Biochemist: A lone tryptophan sits in the site this nanobody addresses, on a copper-binding protein from unclassified Rhodospirillales.

The target sequence is: MAAPSPMSSMGAGHEMRHAGEMQMAHEGHVHAQASGTVNSVDAGAHKVNISHGAIKDLGWPPMTMDFPVAPAVNLKSIKPGSRVNFMLEKGDDGMPVIQSISPTRAGG

The starting nanobody is: EVQLVESGGGLVQAGGSLRLSCAASGSISSILMIGWYRQAPGKQRVVVASISWGGVIDYSNSVKGRFTISRDNAKNTVYLQMNSLKPEDTAVYYCWLFSPSSTRYWGQGTQVTVSS

Folding the sequences together gives this model.
């Protein structure tokens, strides 16, 4: 009936990450730079909600959405209202995850 | 509230072709990306191909040049044309869909078996 809930598909991509030890061309991981305004931060869930412009490298229109954030990324400097630059990477599971995020200017 | 139904899998000789279909139904106005995973026995699930709302297409290196993803928005259907199949392509193929709410949906899968 309902599709399976998203599992920790990030975990499924785990072996692919350490397979980078093979020194091969990456599996076509898409990196995209983007900017926008942070609407909310959920540090416990490692998610941020961002209103961003179009992201051409992904074929995405301007929108507001929740982005998962890589566990190593520190979100303490990111506050609602911050204008940010961020980098997205689609992992082996196709999920776009923020791999870096930094404020561009305090107060927006 | 999205359902995805895959079809088109089967047994095929190496060098052959198959076309997989994925019909999406339910609340599908929110499709940001749609594509195909595969999972071979004893291996992790990996993305094979995807197409975004704006038409950006990505393929894994192992299938580039052999597989083609396409969509028919009038039928809410995405296809994976698989040519020049190899035994290494043997896997369960899953359609998946990603929404702006960061919810991922996937189907039950369809088996593809490529024999030598």
């Amino acid at each position: 009936m309902a599709a399976p809930s998203p599992m920790s598909s990030m975990g499924a991509g785990h072996e692919m990450r350490h397979a980078g030890e093979m020194q091969m061309a990456h599996e076509g991981h898409v990196h995209a730079q983007a900017s926008g305004t942070v609407n909310s931060v959920d540090a416990g869930a490692h998610k941020v909600n961002i209103s961003h412009g179009a992201i051409k490298d992904l074929g995405w229109p301007p929108m507001t959405m929740d982005f998962p954030v890589a566990p190593a990324v520190n979100l303490k400097s990111i506050k609602p209202g911050s204008r940010v630059n961020f980098m997205l990477e689609k992992g082996d599971d196709g999920m776009p995850v923020i791999q870096s995020i930094s404020p561009t200017r305090a107060g927006g | 509230e999205v359902q995805l139904v895959e079809s088109g899998g089967g047994l095929v000789q190496a060098g052959g072709s198959l076309r997989l279909s994925c019909a999406a139904s339910g609340s599908i106005s929110s499709i940001l990306m749609i594509g195909w995973y595969r999972q071979a026995p004893g291996k992790q699930r990996v993305v094979v191909a995807s197409i975004s709302w704006g038409g950006v297409i990505d393929y894994s290196n192992s299938v580039k040049g052999r597989f083609t993803i396409s969509r028919d928005n009038a039928k809410n259907t995405v296809y994976l044309q698989m040519n020049s199949l190899k035994p290494e392509d043997t896997a369960v193929y899953y359609c998946w869909l990603f929404s702006p709410s960061s919810t991922r949906y996937w189907g039950q899968g369809t088996q593809v078996t490529v024999s030598s």

How do they meet?

Structural biologist: Every structure and binding outcome here is computed rather than measured. Numbering runs sequentially along each chain, with no antibody scheme. Binder L32, M33 and F98 gather around that tryptophan, target W60, in a patch that includes target M63, M65 and M95. The binder's CDR2 follows target L58 to P61, and binder D58 pairs with target K90.

Biochemist: Consider S to D at binder position 50. Does it raise, lower, or preserve binding?

Structural biologist: Raises it, in the prediction. This CDR2 serine only grazes target K90, whereas aspartate forms a salt bridge with it as the pose shifts. Matching the lysine's positive charge probably explains the gain. This variant becomes the current lead.

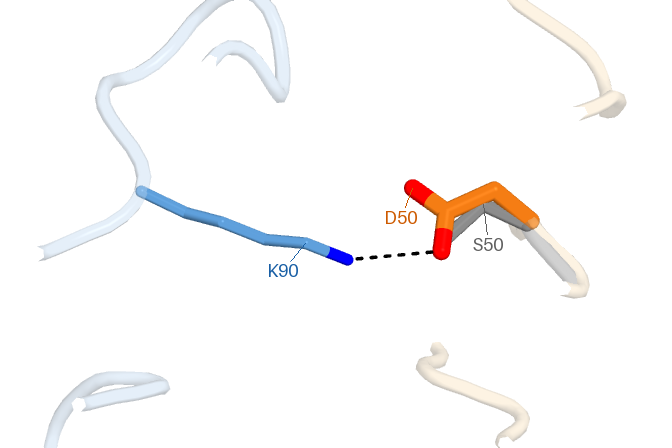
S to D at position 50 beside target K90, with the old side chain gray, the new one orange and target residues blue. Dashes in these pictures mark polar contacts in a single prediction; a bond that most other predictions lack is treated as absent in the text.

Biochemist: Can you tell me whether D to N at position 50, with V to D at 56, improves or worsens binding?

Structural biologist: Worsens it greatly, as modelled, and no reliable pose emerges. Asparagine lacks the charge that pairs with target K90, and aspartate puts a charge where valine rests against target L58 and G59. Either could be responsible.

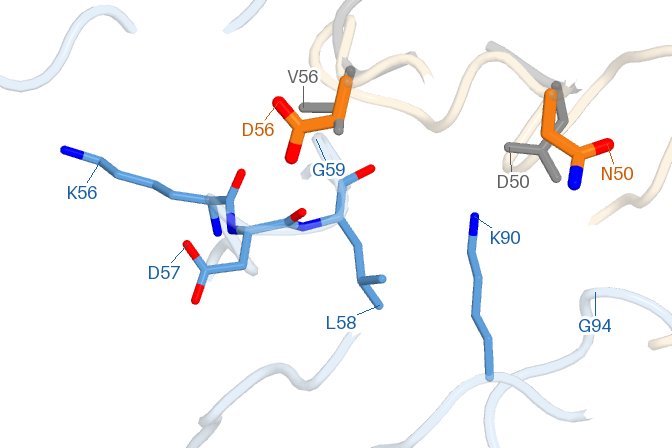
D to N at position 50 and V to D at 56, overlaid on the earlier pose near target L58, G59 and K90.

Biochemist: With F to L at position 98 and P to F at 100, is binding tightened or loosened?

Structural biologist: Tightened considerably, by the look of the prediction. In CDR3, leucine keeps the old contacts with target W60, M65 and M95. The proline only skims target M63 to M65, while its replacement lies against target P61 and M63, plausibly covering more hydrophobic surface. The pose adjusts, bringing binder M33 against target P96 and binder R45 into a salt bridge with target D93. Both replacements join the current lead.

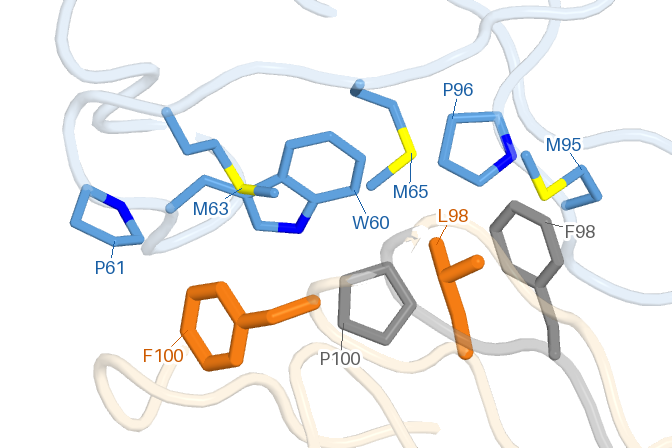
F to L at position 98 and P to F at 100, with target W60, P61, M63, M65 and M95.

Biochemist: Is D to S at position 50, with R to F at 104, a gain-of-affinity change?

Structural biologist: No, predicted affinity falls sharply. Serine gives up the bridge to target K90. The CDR3 arginine pairs with target D93, hydrogen-bonds to its backbone and touches target M95; phenylalanine instead meets target W60, P61 and M63 in a different pose. Losing these polar anchors together may let the binder reorient.

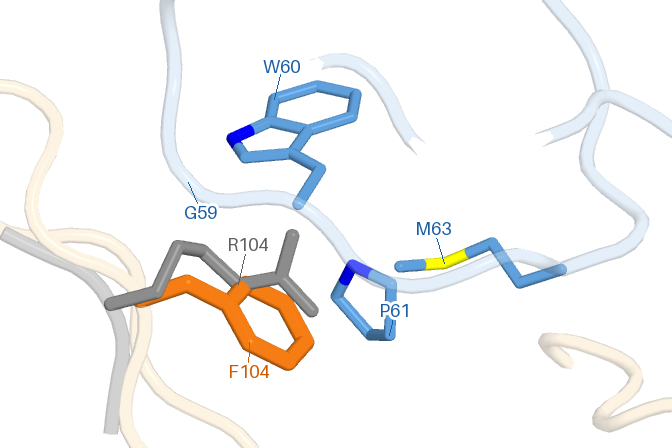
R to F at position 104, shown in the new pose with target W60, P61 and M63.

Biochemist: Consider S to G at position 102. Does it raise, lower, or preserve binding?

Structural biologist: Lowers it, by prediction. This CDR3 serine hydrogen-bonds to the backbone of target D66, while glycine merely brushes target M65. Binder R45 also loses its bridge to target D93, although other contacts form. The hydroxyl probably helps secure the loop against that strand.

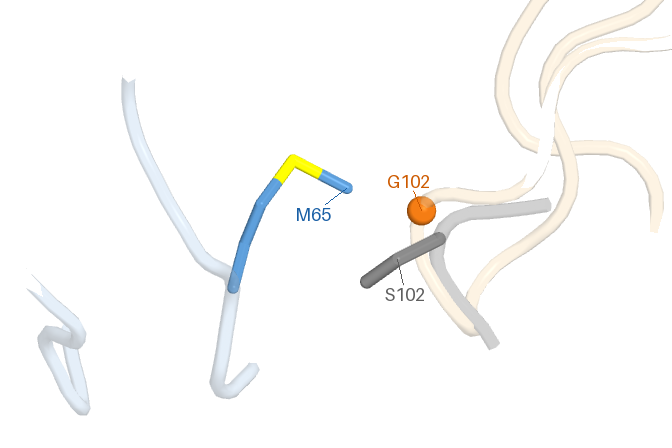
S to G at position 102, near target M65.

Biochemist: Does L to F at position 32, with I to V at 57, improve or worsen binding?

Structural biologist: Worsens it markedly in the model, leaving no dependable pose. Binder L32, in CDR1, nestles against target W60 and M63, while binder I57 makes no consistent contact. I suspect the ring crowds the patch, but the replacements aren't separated.

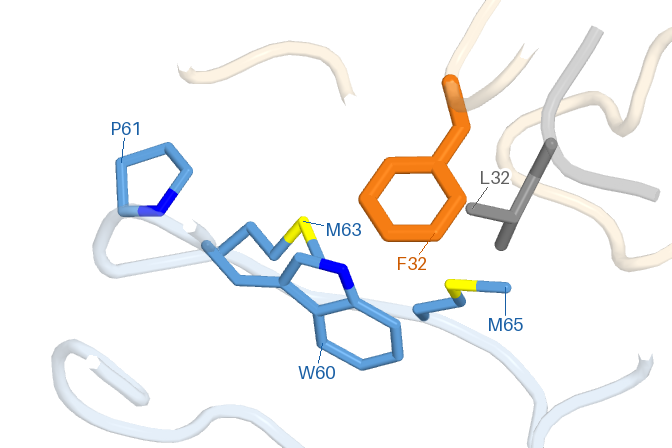
L to F at position 32, with target W60, P61, M63 and M65.

Biochemist: With W to Y at position 53 and W to K at 96, is binding tightened or loosened?

Structural biologist: Loosened a great deal, computationally. Tyrosine retains the contact with target P61. At binder position 96, lysine trades packing against target G94 for a hydrogen bond to the backbone of target D93, and binder L98 loses target M65. Removing a large ring may disturb CDR3's support, though either replacement could contribute.

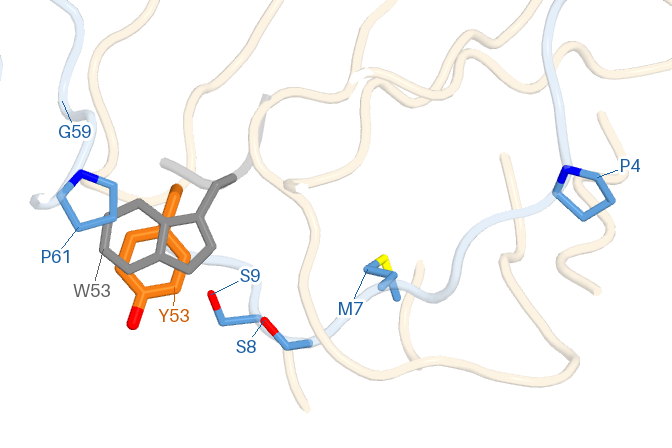
W to Y at position 53, with target residues including G59 and P61.

Biochemist: Is I to Q at position 57 a gain-of-affinity replacement?

Structural biologist: No, expected affinity is about the same. Neither side chain steadily engages the target, which may explain the tolerance, although binder V47 loses a backbone hydrogen bond to target D92. The current lead keeps isoleucine.

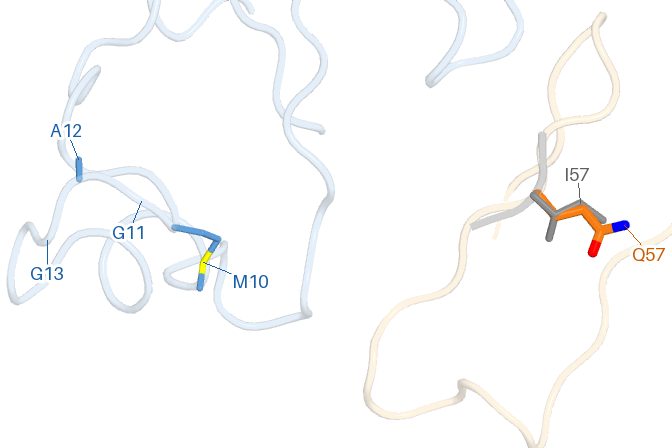
I to Q at position 57, with target M10 through G13.

Biochemist: Consider D to S at position 58 with Y to F at 59. Do they raise, lower, or preserve binding?

Structural biologist: Roughly preserve it, as predicted. Serine surrenders the salt bridge and only brushes target V30 and K90; neither ring at binder position 59 holds a contact. Perhaps binder D50 is partner enough for the lysine. Neither replacement is kept.

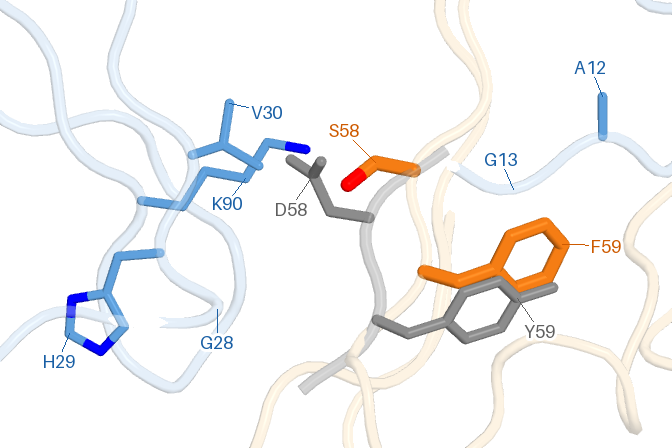
D to S at position 58 and Y to F at 59, with target H29, V30 and K90.

Biochemist: Can you tell me whether I to V at position 31, with S to E at 52, improves or worsens binding?

Structural biologist: Worsens it severely in the prediction, with no trustworthy pose. Binder I31 has no stable contact, but binder S52 hydrogen-bonds to the backbone of target L58. A long, charged glutamate may not fit there, though it isn't tested alone.

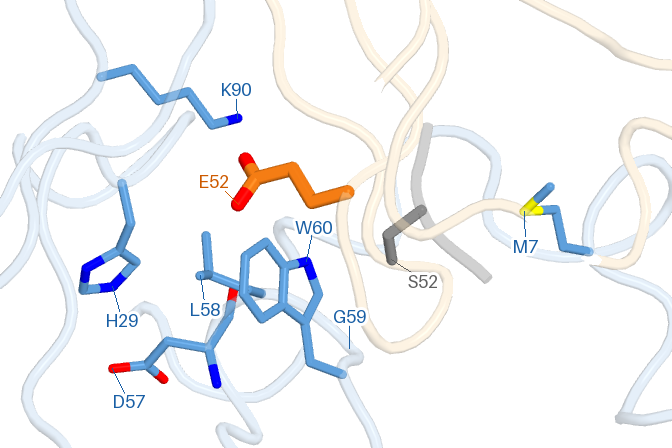
S to E at position 52, overlaid on the earlier pose near target L58, G59 and W60.

Biochemist: With D to E at position 50 and L to A at 98, is binding tightened or loosened?

Structural biologist: Much loosened, judging by the model. Glutamate still bridges to target K90, but alanine loses target W60 and M65 and scarcely reaches M95. Binder S102 also loses its hydrogen bond. An underfilled hydrophobic patch seems the likelier cause, though the longer acid may contribute.

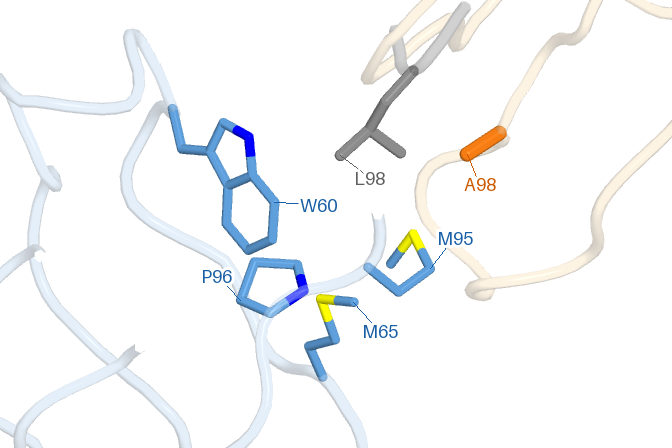
L to A at position 98, with target W60, M65, M95 and P96.

Biochemist: Is G to D at position 55, with R to Y at 104, a gain-of-affinity change?

Structural biologist: Yes, predicted affinity improves. Tyrosine forfeits the salt bridge to target D93 but lies against that residue, keeping the hydrogen bond to its backbone and the contact with target M95. Binder D58 also gains contact with target V30. Binder position 55 has no steady contact either way, so tyrosine is the more obvious explanation, but an indirect effect remains possible. Both enter the current lead.

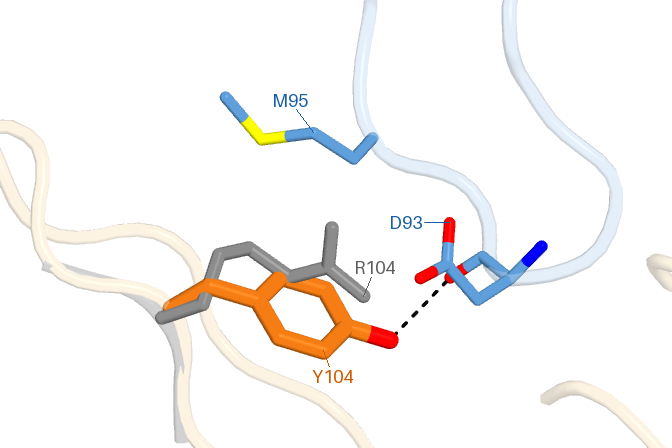
R to Y at position 104, beside target D93 and M95.

Biochemist: Consider M to W at position 33 with V to N at 56. Do they raise, lower, or preserve binding?

Structural biologist: Lower it steeply, as computed, and the placement becomes uncertain. Binder M33 fits against target W60 and P96, where tryptophan may be too bulky. Asparagine puts a polar group where valine meets target L58 and G59. I can't apportion the loss.

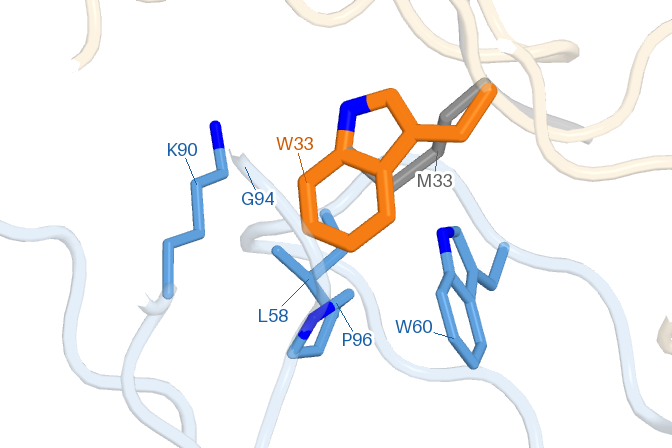
M to W at position 33, overlaid on the earlier pose near target W60, K90 and P96.

Biochemist: Does L to T at position 98 improve or worsen binding?

Structural biologist: Worsens it substantially, by prediction. Threonine holds none of leucine's contacts with target W60, M65 and M95, and in the shifted pose binder R45 loses a salt bridge to target D92. A shorter, more polar side chain seems poorly suited to this greasy surface.

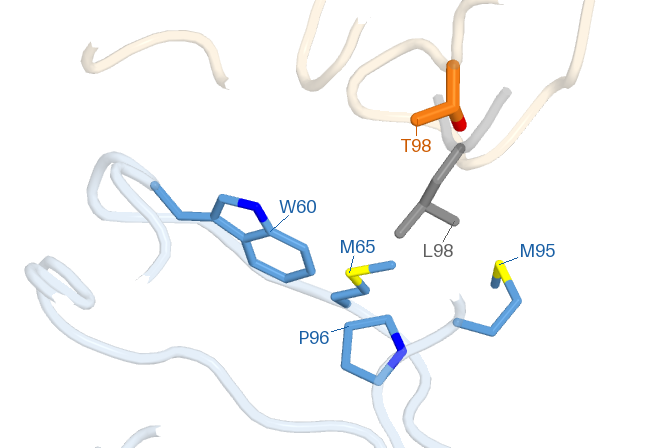
L to T at position 98, with target W60, M65, M95 and P96.

Biochemist: With L to F at position 98, is binding tightened or loosened?

Structural biologist: Strongly loosened, in the model. The restored phenylalanine touches target M65 and M95 but misses W60, and binder M33 loses target P96. That ring reaches target W60 in the starting design, so its fit probably depends on its surroundings, perhaps including binder F100.

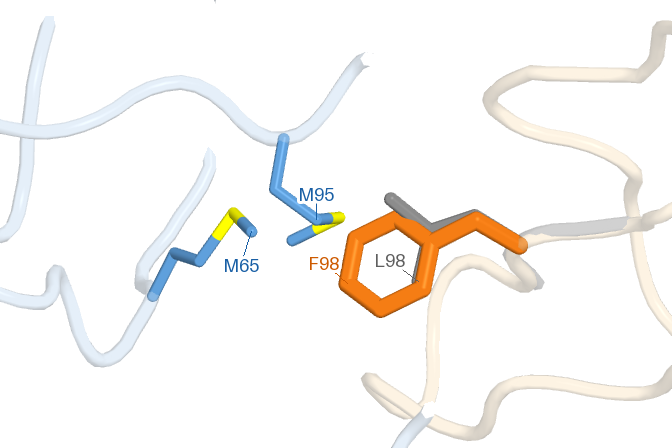
L to F at position 98, beside target M65 and M95.

Biochemist: Is D to P at position 58 a gain-of-affinity replacement?

Structural biologist: No, computed affinity drops heavily, with no convincing pose. Aspartate touches target V30 and bridges to K90. Since serine is tolerated here in an earlier variant, lost charge seems an insufficient explanation; proline more likely distorts the binder's backbone.

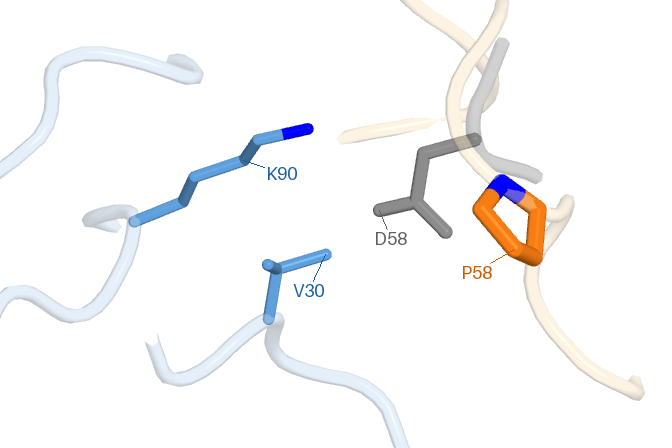
D to P at position 58, overlaid on the earlier pose near target V30 and K90.

Biochemist: Which design comes out best overall?

Structural biologist: The current lead, carrying D50, D55, L98, F100 and Y104. Its predicted binding is far better than the starting design's, and its interface is modelled with confidence.

Its sequence is: EVQLVESGGGLVQAGGSLRLSCAASGSISSILMIGWYRQAPGKQRVVVADISWGDVIDYSNSVKGRFTISRDNAKNTVYLQMNSLKPEDTAVYYCWLLSFSSTYYWGQGTQVTVSS

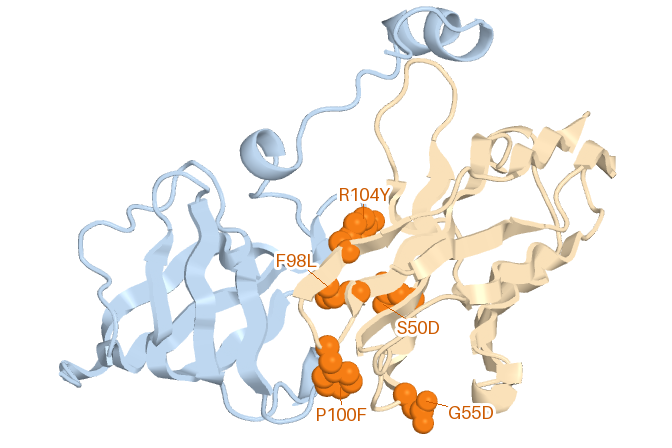
The final complex, with the target pale blue, the binder pale orange and side chains that differ from the start as orange spheres.

Biochemist: So what does this target want from a binder?

Structural biologist: The predictions favor closely fitted hydrophobic side chains over target W60 and its neighboring methionines: leucine at binder position 98, accompanied by F100, L32 and M33. Around that patch, they favor aspartate at binder position 50 for target K90, serine at 102 for the backbone of target D66, and, at 104, a side chain such as tyrosine that both packs and hydrogen-bonds at target D93.

They disfavor threonine or phenylalanine at binder position 98 in this setting, glycine at 102 and proline at 58. Paired replacements also suggest, less certainly, avoiding alanine at 98, larger rings at 32 and 33, polar residues at 56, and charges at 52 and 96.